Student: The target is an InlB B-repeat-containing protein from Listeria, possibly a single domain of it: FSGTVTQPLTEAYTAVFDVDGKQTSVTVGANELIKEPTAPTKAGYTFKGWYDAKTGGTKWDFATGKMPAGNITLYAQFTKN

The starting design is an antibody Fv: VH: QVQLQETGGGLVQPGASMKLSCKASGFTYTNASSYWVRQRPGQGLEWVAWIQMDDGETDYNDKVKGRATITRDTSSNTAYLQMSSLTSEDTAVYYCARKYTTNYYWGQGTTVTVSS VL: DIVLTQTPLTLPVSPGQRATISCRASQSLIDFVQNYLQWYQQKPGQPPKLLVYWASNLASGVPARFSGSGSGTDFTLTIHPVEPEDFATYFCQQTLLLPWTFGGGTKLEIK

Structure prediction before any mutation:
Amino acid sequence: FSGTVTQPLTEAYTAVFDVDGKQTSVTVGANELIKEPTAPTKAGYTFKGWYDAKTGGTKWDFATGKMPAGNITLYAQFTKN
Amino acid sequence: QVQLQETGGGLVQPGASMKLSCKASGFTYTNASSYWVRQRPGQGLEWVAWIQMDDGETDYNDKVKGRATITRDTSSNTAYLQMSSLTSEDTAVYYCARKYTTNYYWGQGTTVTVSS
Amino acid sequence: DIVLTQTPLTLPVSPGQRATISCRASQSLIDFVQNYLQWYQQKPGQPPKLLVYWASNLASGVPARFSGSGSGTDFTLTIHPVEPEDFATYFCQQTLLLPWTFGGGTKLEIK
């Protein structure tokens, strides 16, 4: 435990964006909106959005969805053209 | 305020079909998933079926595959569960649920009784 | 199928005490950084009510006396202090793999 400590103003957590196993991440404060990353592309496919599971799951709504008090993973899903 | 209301329960004969409905009010998001969970008398909770509301992708518990169909009507904000070839094993309270981002919503349940 | 084993089956406690409920999964529920485990409360004649999602995140409107912890295969729901309205049955649920499964439940009873 380090010396001088002040109470953190906001807890922050990791939001992981997974595109077919390749991950990037950002740090997002709890209860803050997550900024939607640039839509990934995949030849022969149309991007469907970011989901909380690799298949199925629930699409994340970046306009209203607030970062939880914990890490999350959001998966890009695609529809074949 | 979000509310889910199941309808379509009641007494059915073995071998018959049923169709349950789950209408959401106060919920306008199209990027949600809907699912059905049942609770048989004296038993725990059992997932039945799942549907993604925006594209209609589905999946089912193996116990009901081949005789269950989950569908949705986005214009009426309603999900449906149709099951055929009902047996006494299907007697349960059926709950619908809806998940939107980190929010989970549950209906009050509708009881299906398959009489012998 | 992923089996969730809850212990104890019945947990007698007095109001004001700590209740600790365990859920053990037959395989790890973590995918990268996220544990796909939920906790629900259910009172007789009522639907399940979500308490905790993704192992440790409190659902909206759930009192801070509830907390979830654990990772991988071992998860805990803690209630401290137990209030009179908390006597109910508690279920864990996994959503990592289909079919989604529930634990058998833990009945929290007044001691």
């Amino acid at each position: 435990f380090s010396g001088t400590v002040t109470q953190p103003l906001t807890e922050a957590y990791t939001a992981v964006f997974d595109v077919d196993g390749k991950q990037t991440s950002v740090t997002v404060g709890a209860n803050e909106l997550i900024k939607e990353p640039t839509a990934p592309t995949k030849a022969g496919y149309t991007f469907k959005g970011w989901y909380d599971a690799k298949t199925g799951g629930t699409k994340w709504d970046f306009a209203t969805g607030k970062m939880p008090a914990g890490n999350i993973t959001l998966y890009a899903q695609f529809t074949k053209n | 305020q979000v509310q889910l209301q199941e309808t379509g329960g009641g007494l059915v004969q073995p071998g018959a079909s049923m169709k349950l409905s789950c209408k959401a009010s106060g919920f306008t998001y199209t990027n949600a998933s809907s699912y059905w969970v049942r609770q048989r008398p004296g038993q725990g909770l059992e997932w039945v079926a799942w549907i993604q509301m925006d594209d209609g992708e589905t999946d089912y518990n193996d116990k009901v595959k081949g005789r269950a169909t989950i569908t949705r009507d986005t214009s009426s904000n309603t999900a449906y569960l149709q099951m055929s070839s009902l047996t006494s094993e299907d007697t349960a309270v059926y709950y619908c649920a809806r998940k939107y981002t980190t929010n989970y919503y549950w209906g009050q349940g509708t009881t299906v009784t398959v009489s012998s | 199928d992923i089996v969730l084993t809850q212990t104890p089956l019945t947990l007698p406690v007095s109001p004001g005490q700590r209740a600790t409920i365990s859920c053990r999964a037959s395989q790890s529920l973590i995918d990268f950084v996220q544990n796909y485990l939920q906790w629900y409360q259910q009172k007789p004649g009522q639907p399940p009510k979500l308490l905790v999602y993704w192992a440790s995140n409190l659902a909206s409107g759930v009192p801070a006396r509830f907390s979830g912890s654990g990772s991988g295969t071992d998860f805990t729901l803690t209630i401290h202090p137990v209030e009179p309205e908390d006597f109910a049955t508690y279920f864990c649920q996994q959503t990592l793999l289909l079919p989604w499964t529930f634990g058998g439940g833990t009945k929290l009873e007044i001691k």

With residues numbered sequentially along each chain, how does it sit on the target?

Tutor: Every structure and binding outcome here is predicted rather than measured. On the heavy chain, CDR-H1 lies against target T58, K59 and D61, while CDR-H2 covers target Y51, G56 and G57 and forms salt bridges with K48. In CDR-H3, heavy K99 pairs with target D52, and the following residues meet target W60, D61, T64 and G65. The light chain adds contacts around target V16, P68, I72 and Y75. This design is our reference until a variant improves on it.

Student: Does heavy Q52A strengthen or weaken the complex?

Tutor: It is predicted to weaken it. This CDR-H2 glutamine rests against target Y51. Alanine is probably too short to do the same, but the variant cannot be placed reliably on the target, so its contacts are unknown.

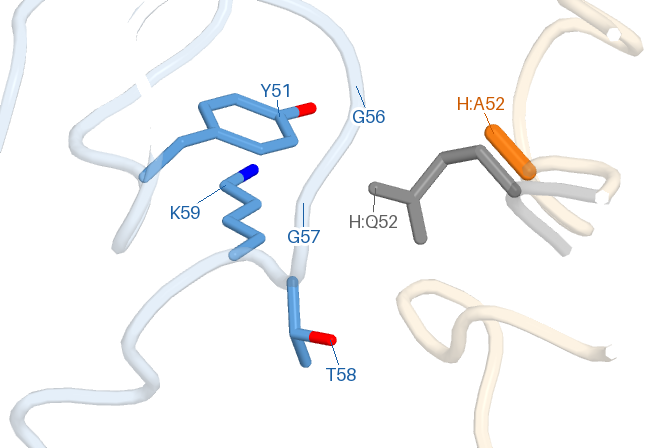
Heavy Q52A near target Y51 and K59, with the old side chain gray, the new one orange and target residues blue. Dashes in these pictures mark polar contacts in a single prediction; a bond that most other predictions lack is treated as absent in the text.

Student: If light Q34Y went into the binder, would the complex be more or less stable?

Tutor: Less stable, by prediction. The glutamine, in CDR-L1, only grazes target N71 and I72, and with tyrosine no dependable arrangement emerges. The rigid ring may be hard to fit there.

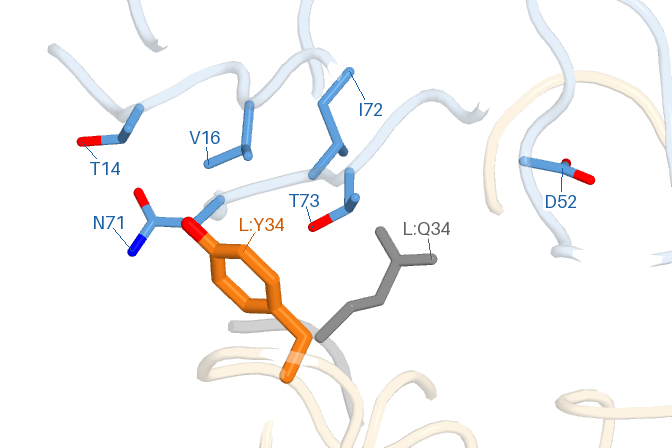
Light Q34Y with target V16, N71 and I72.

Student: Is heavy N31K a gain or a loss for binding, in your view?

Tutor: A large predicted gain, and it becomes the reference. Like the asparagine, this CDR-H1 lysine lies against target K59 and D61. The new contacts arise elsewhere: heavy Y29 meets target T64, and salt bridges join heavy D55 to target K59 and light D31 to target K54. A positive charge may suit the neighborhood of target D61 and help the surrounding loops settle.

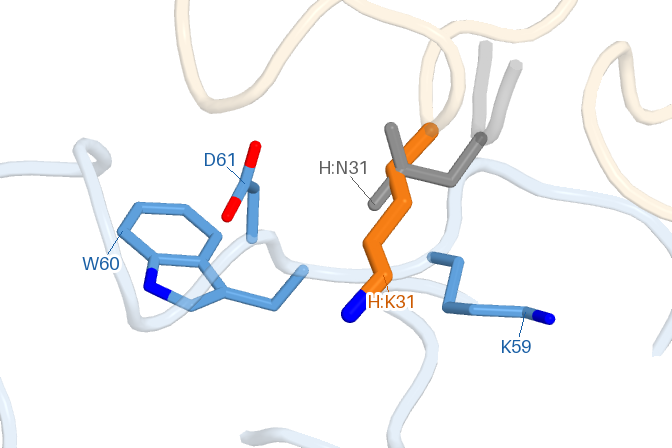
Heavy N31K with target K59, W60 and D61.

Student: Would you expect heavy A32P to help the binder engage the target?

Tutor: No, I would expect it to hinder engagement. Either residue just brushes target T58. Light L96 gains a backbone hydrogen bond with target K54, but heavy Y100 loses its hydrogen bond and packing with target D61. Proline may constrain CDR-H1 in a way that disturbs CDR-H3.

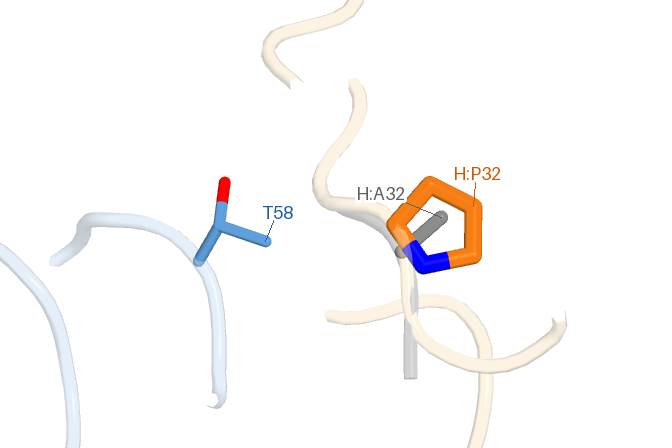
Heavy A32P beside target T58.

Student: Does heavy Q52F make the complex stronger or weaker?

Tutor: Much weaker, as modelled. In the reference, the glutamine touches target Y51 and K59 and hydrogen bonds to the K59 backbone. Phenylalanine cannot make that bond and yields no trustworthy placement. Since alanine also lost ground, the position seems to need both reach and a polar tip.

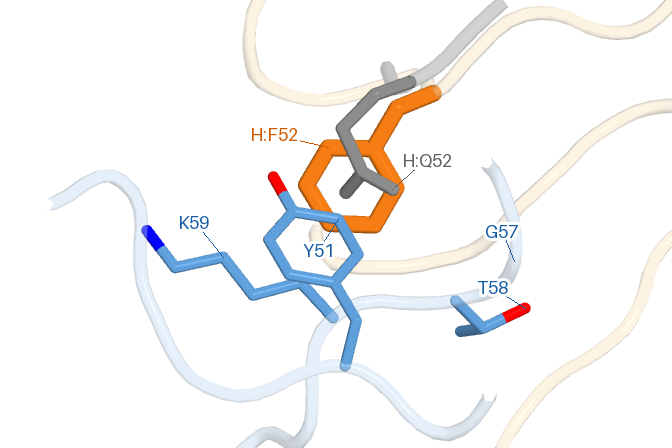
Heavy Q52F with target Y51, T58 and K59.

Student: With heavy T102V, would the complex be more or less stable?

Tutor: About equally stable in the prediction, so threonine stays. This CDR-H3 residue contacts target W60 and P68, while the similarly shaped valine keeps only P68. The hydroxyl appears dispensable.

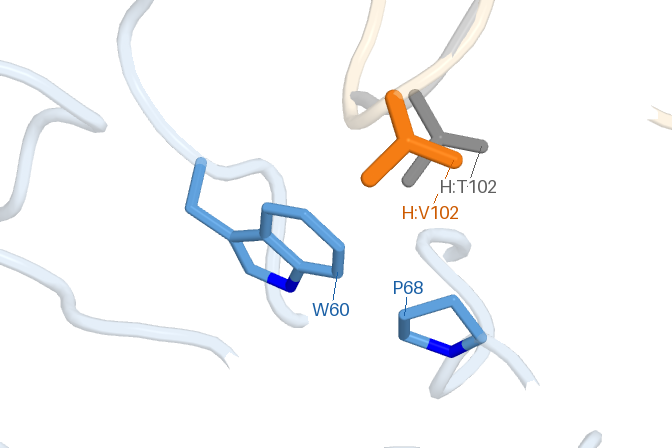
Heavy T102V with target W60 and P68.

Student: Would you call light L97A a gain or a loss?

Tutor: Seemingly neither; the prediction is a wash, and leucine stays. It skims target T55 from CDR-L3, and alanine has no lasting contact, so there was probably little to lose.

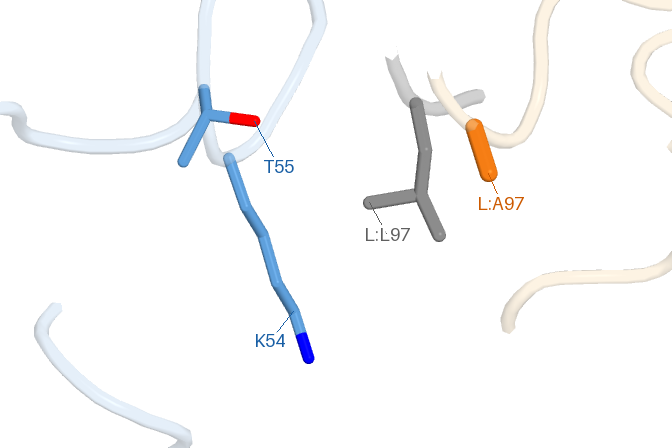
Light L97A with target K54 and T55.

Student: Should heavy Y100S help the binder engage?

Tutor: No, it is predicted to hinder engagement severely. This CDR-H3 tyrosine lies against target D61 and hydrogen bonds to both D61 and T64. Serine manages only a glancing touch on target T58. It has a hydroxyl too, but apparently cannot reach those partners.

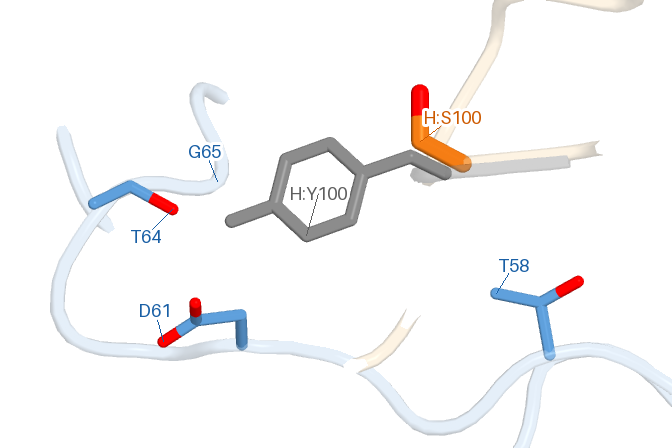
Heavy Y100S with target T58, D61 and T64.

Student: Does heavy K31S strengthen or weaken the complex?

Tutor: It weakens the modelled complex. Lysine's packing against target K59 and D61 fades to faint contact with those residues and T58. Target K59 also loses its packing with heavy D54 and its salt bridge with heavy D55. Both shorter, neutral residues, asparagine and serine, trail lysine, which suggests that length, charge or both matter.

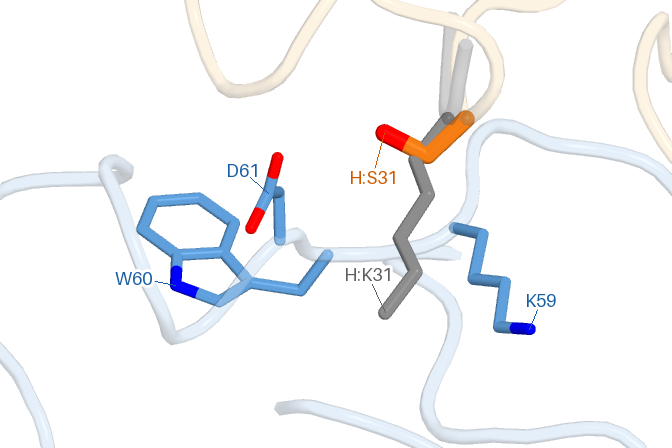
Heavy K31S with target K59, W60 and D61.

Student: If heavy T101N went in, would the complex be more or less stable?

Tutor: Far more stable, by prediction, and it joins heavy N31K in the reference. The threonine, in CDR-H3, rests on target W60. Asparagine keeps that contact and adds hydrogen bonds to target T64 and the backbone of target D61. Its amide extends farther than threonine's hydroxyl, which probably brings these polar groups within reach.

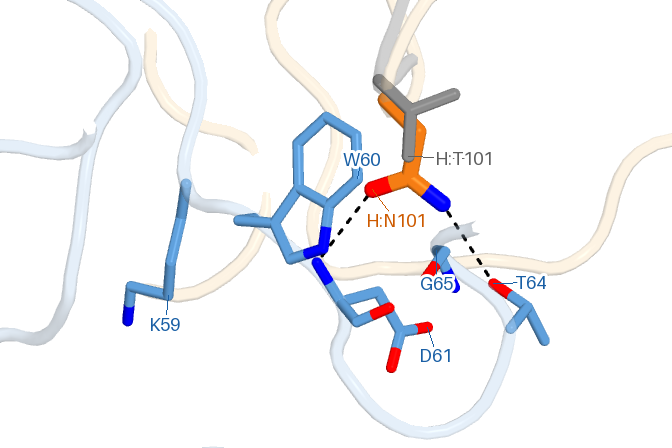
Heavy T101N with target W60, D61 and T64.

Student: Is light T95D a gain or a loss for binding?

Tutor: A predicted loss. This CDR-L3 threonine has marginal contact with target A53, and aspartate has none that persists. The contacts do not really explain the result, though placing a charge among the antibody's loops could be costly.

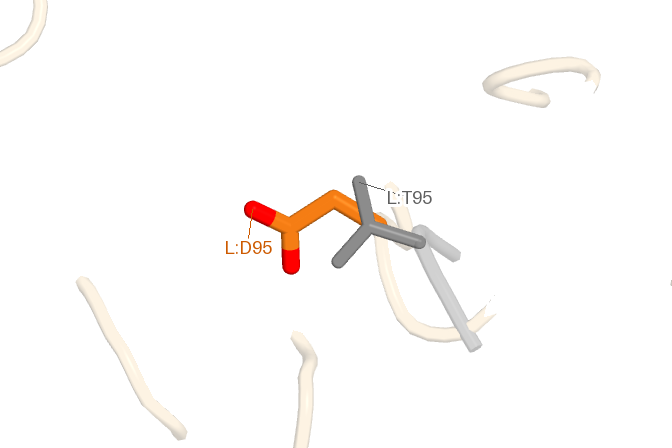
Light T95D, with no target residue close enough to be drawn.

Student: Would you expect heavy Y100F to help engagement?

Tutor: No, I would expect it to hinder engagement greatly. The ring still lies against target D61, but the hydrogen bonds to target D61 and T64 disappear, and a new salt bridge from heavy K31 to target D61 does not compensate. Only the hydroxyl has been removed, so its bonds look central.

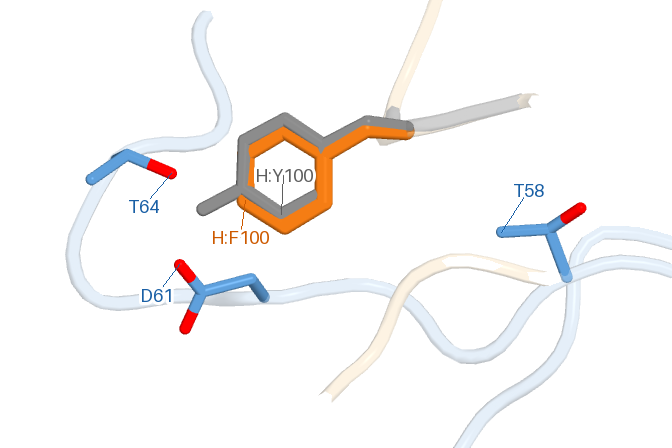
Heavy Y100F with target T58, D61 and T64.

Student: Does heavy S33A strengthen the complex or weaken it?

Tutor: It is predicted to weaken it sharply. This CDR-H1 serine both touches and hydrogen bonds to target T58, whereas alanine only touches it. Heavy Y35 picks up a hydrogen bond to that threonine, but it seems a poor substitute for the serine's.

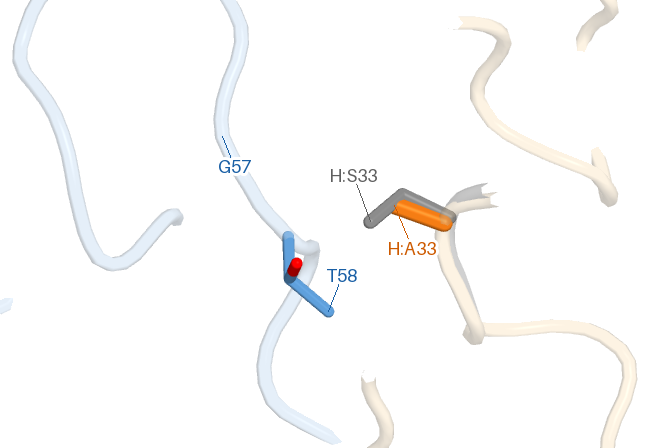
Heavy S33A with target G57 and T58.

Student: Now that heavy N101 is present, would heavy Y100S leave the complex more or less stable?

Tutor: Again far less stable, as computed. The tyrosine's packing on target D61 and its bonds to D61 and T64 give way to a slight touch on target T58. The neighboring asparagine bonds to those same two residues in the reference, yet it apparently cannot stand in for the tyrosine.

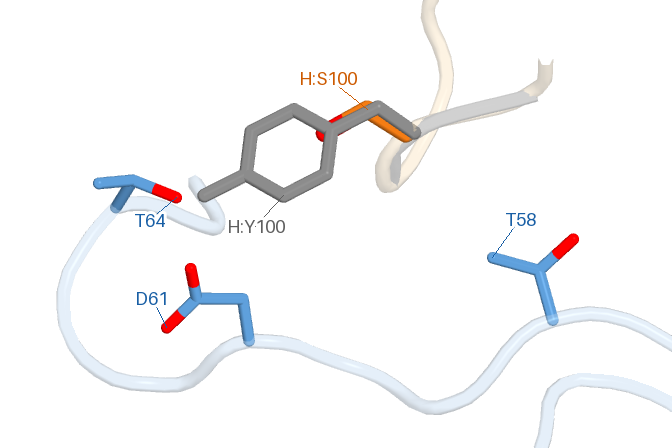
Heavy Y100S beside target T58, D61 and T64.

Student: In your view, is light F32H a gain or a loss?

Tutor: Neither, on the prediction, so phenylalanine stays. From CDR-L1 it leans on target V16 and Q23. Histidine instead hydrogen bonds to target D18 and Q23 and rests against Q23 and Y75. The polar gains may simply offset the lost hydrophobic contact and the cost of shedding water.

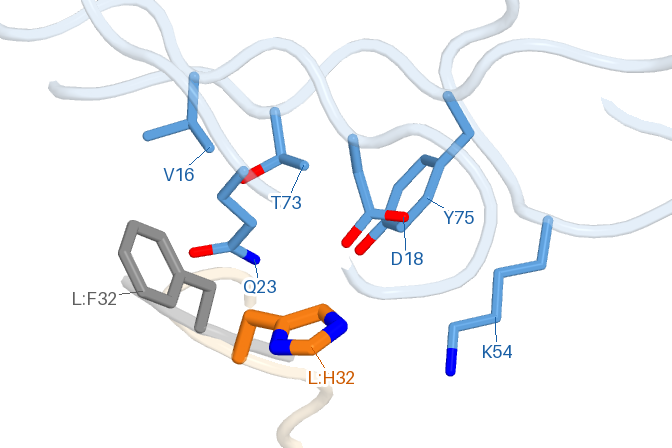
Light F32H with target V16, D18, Q23 and Y75.

Student: Would you expect light W100Q to help the binder engage?

Tutor: Yes, it is predicted to help, and it is carried into the reference. The CDR-L3 tryptophan hardly reaches target G57, and glutamine makes no consistent target contact. However, light Y36 gains packing on target D52 and a hydrogen bond to the target T73 backbone, while light L96 bonds backbone to backbone with target K54. Removing bulk may let the light chain seat more closely.

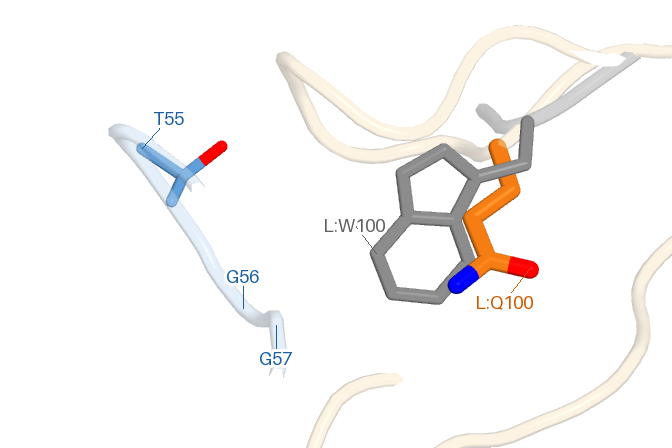
Light W100Q with target T55, G56 and G57.

Student: Does heavy T102Q strengthen or weaken the complex?

Tutor: It weakens the predicted complex greatly. Both residues contact target W60. Heavy K31 gains a salt bridge with target D61 and light N57 a hydrogen bond to the target A69 backbone, while light Y36 loses its packing on target D52. That exchange hardly explains so large a drop. Since valine was tolerated earlier, a compact, branched side chain may fit best.

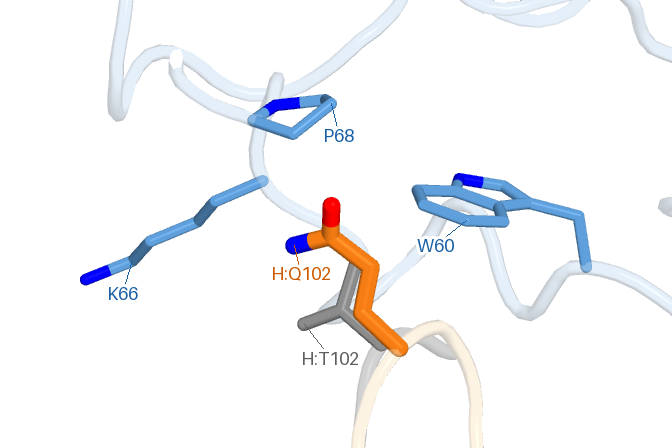
Heavy T102Q with target W60, K66 and P68.

Student: If light A59Q went in, would the complex be more or less stable?

Tutor: About equally stable, as modelled, and alanine stays. Neither residue holds a contact with the target from this CDR-L2 position, so the side chain probably matters little to the interface.

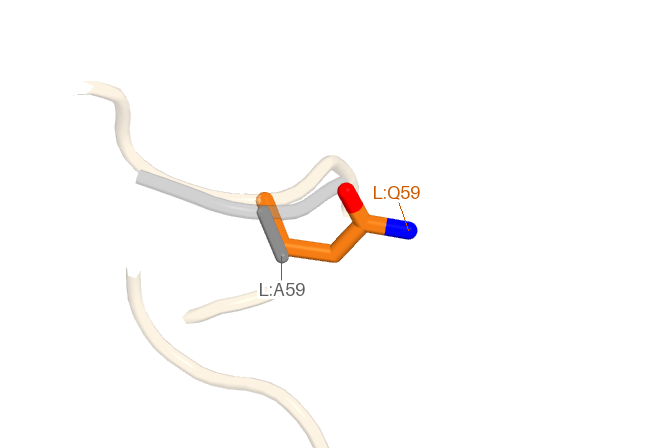
Light A59Q, with no target residue near enough to be shown.

Student: Which design comes out best overall?

Tutor: The one with heavy N31K/T101N and light W100Q. It has a confidently modelled interface and is predicted to bind far better than the start. Its sequence is: VH: QVQLQETGGGLVQPGASMKLSCKASGFTYTKASSYWVRQRPGQGLEWVAWIQMDDGETDYNDKVKGRATITRDTSSNTAYLQMSSLTSEDTAVYYCARKYNTNYYWGQGTTVTVSS VL: DIVLTQTPLTLPVSPGQRATISCRASQSLIDFVQNYLQWYQQKPGQPPKLLVYWASNLASGVPARFSGSGSGTDFTLTIHPVEPEDFATYFCQQTLLLPQTFGGGTKLEIK

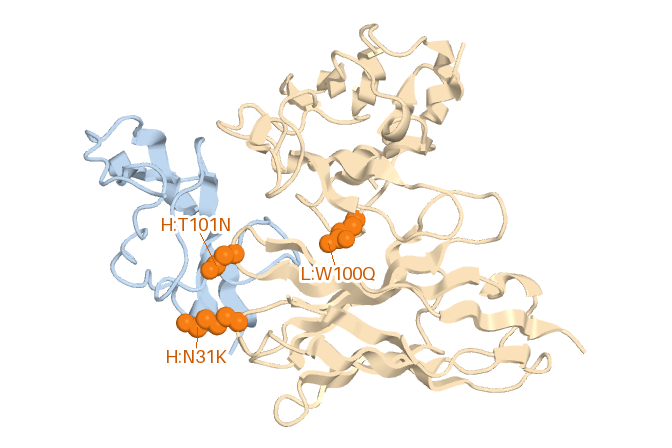
The whole final complex, with the target pale blue, the binder pale orange, and heavy N31K/T101N and light W100Q as orange spheres.

Student: So what does this target want from a binder?

Tutor: The predictions favor well-placed polar side chains along the target loop from T58 to G65. On the heavy chain, that means a small hydroxyl at S33 for target T58, tyrosine's reach and hydroxyl at Y100 for target D61 and T64, and an amide at N101 for target T64 and the D61 backbone. They also favor the long, positive heavy K31 beside target K59 and D61, and the amide of heavy Q52 at the target K59 backbone. Salt bridges surround these contacts, from heavy D54 and D55 to target K59, heavy E57 to target K48 and heavy K99 to target D52, though no variant changes those residues.

On the light chain, glutamine is favored over tryptophan at 100, seemingly because other residues then engage better, while the changes tried at 32, 59 and 97 make little difference. The predictions argue against stripping the hydroxyl from heavy S33 or Y100, putting alanine or phenylalanine at heavy 52, or placing proline at heavy 32, tyrosine at light 34 or aspartate at light 95. At heavy 102, they favor a compact threonine or valine over the longer glutamine.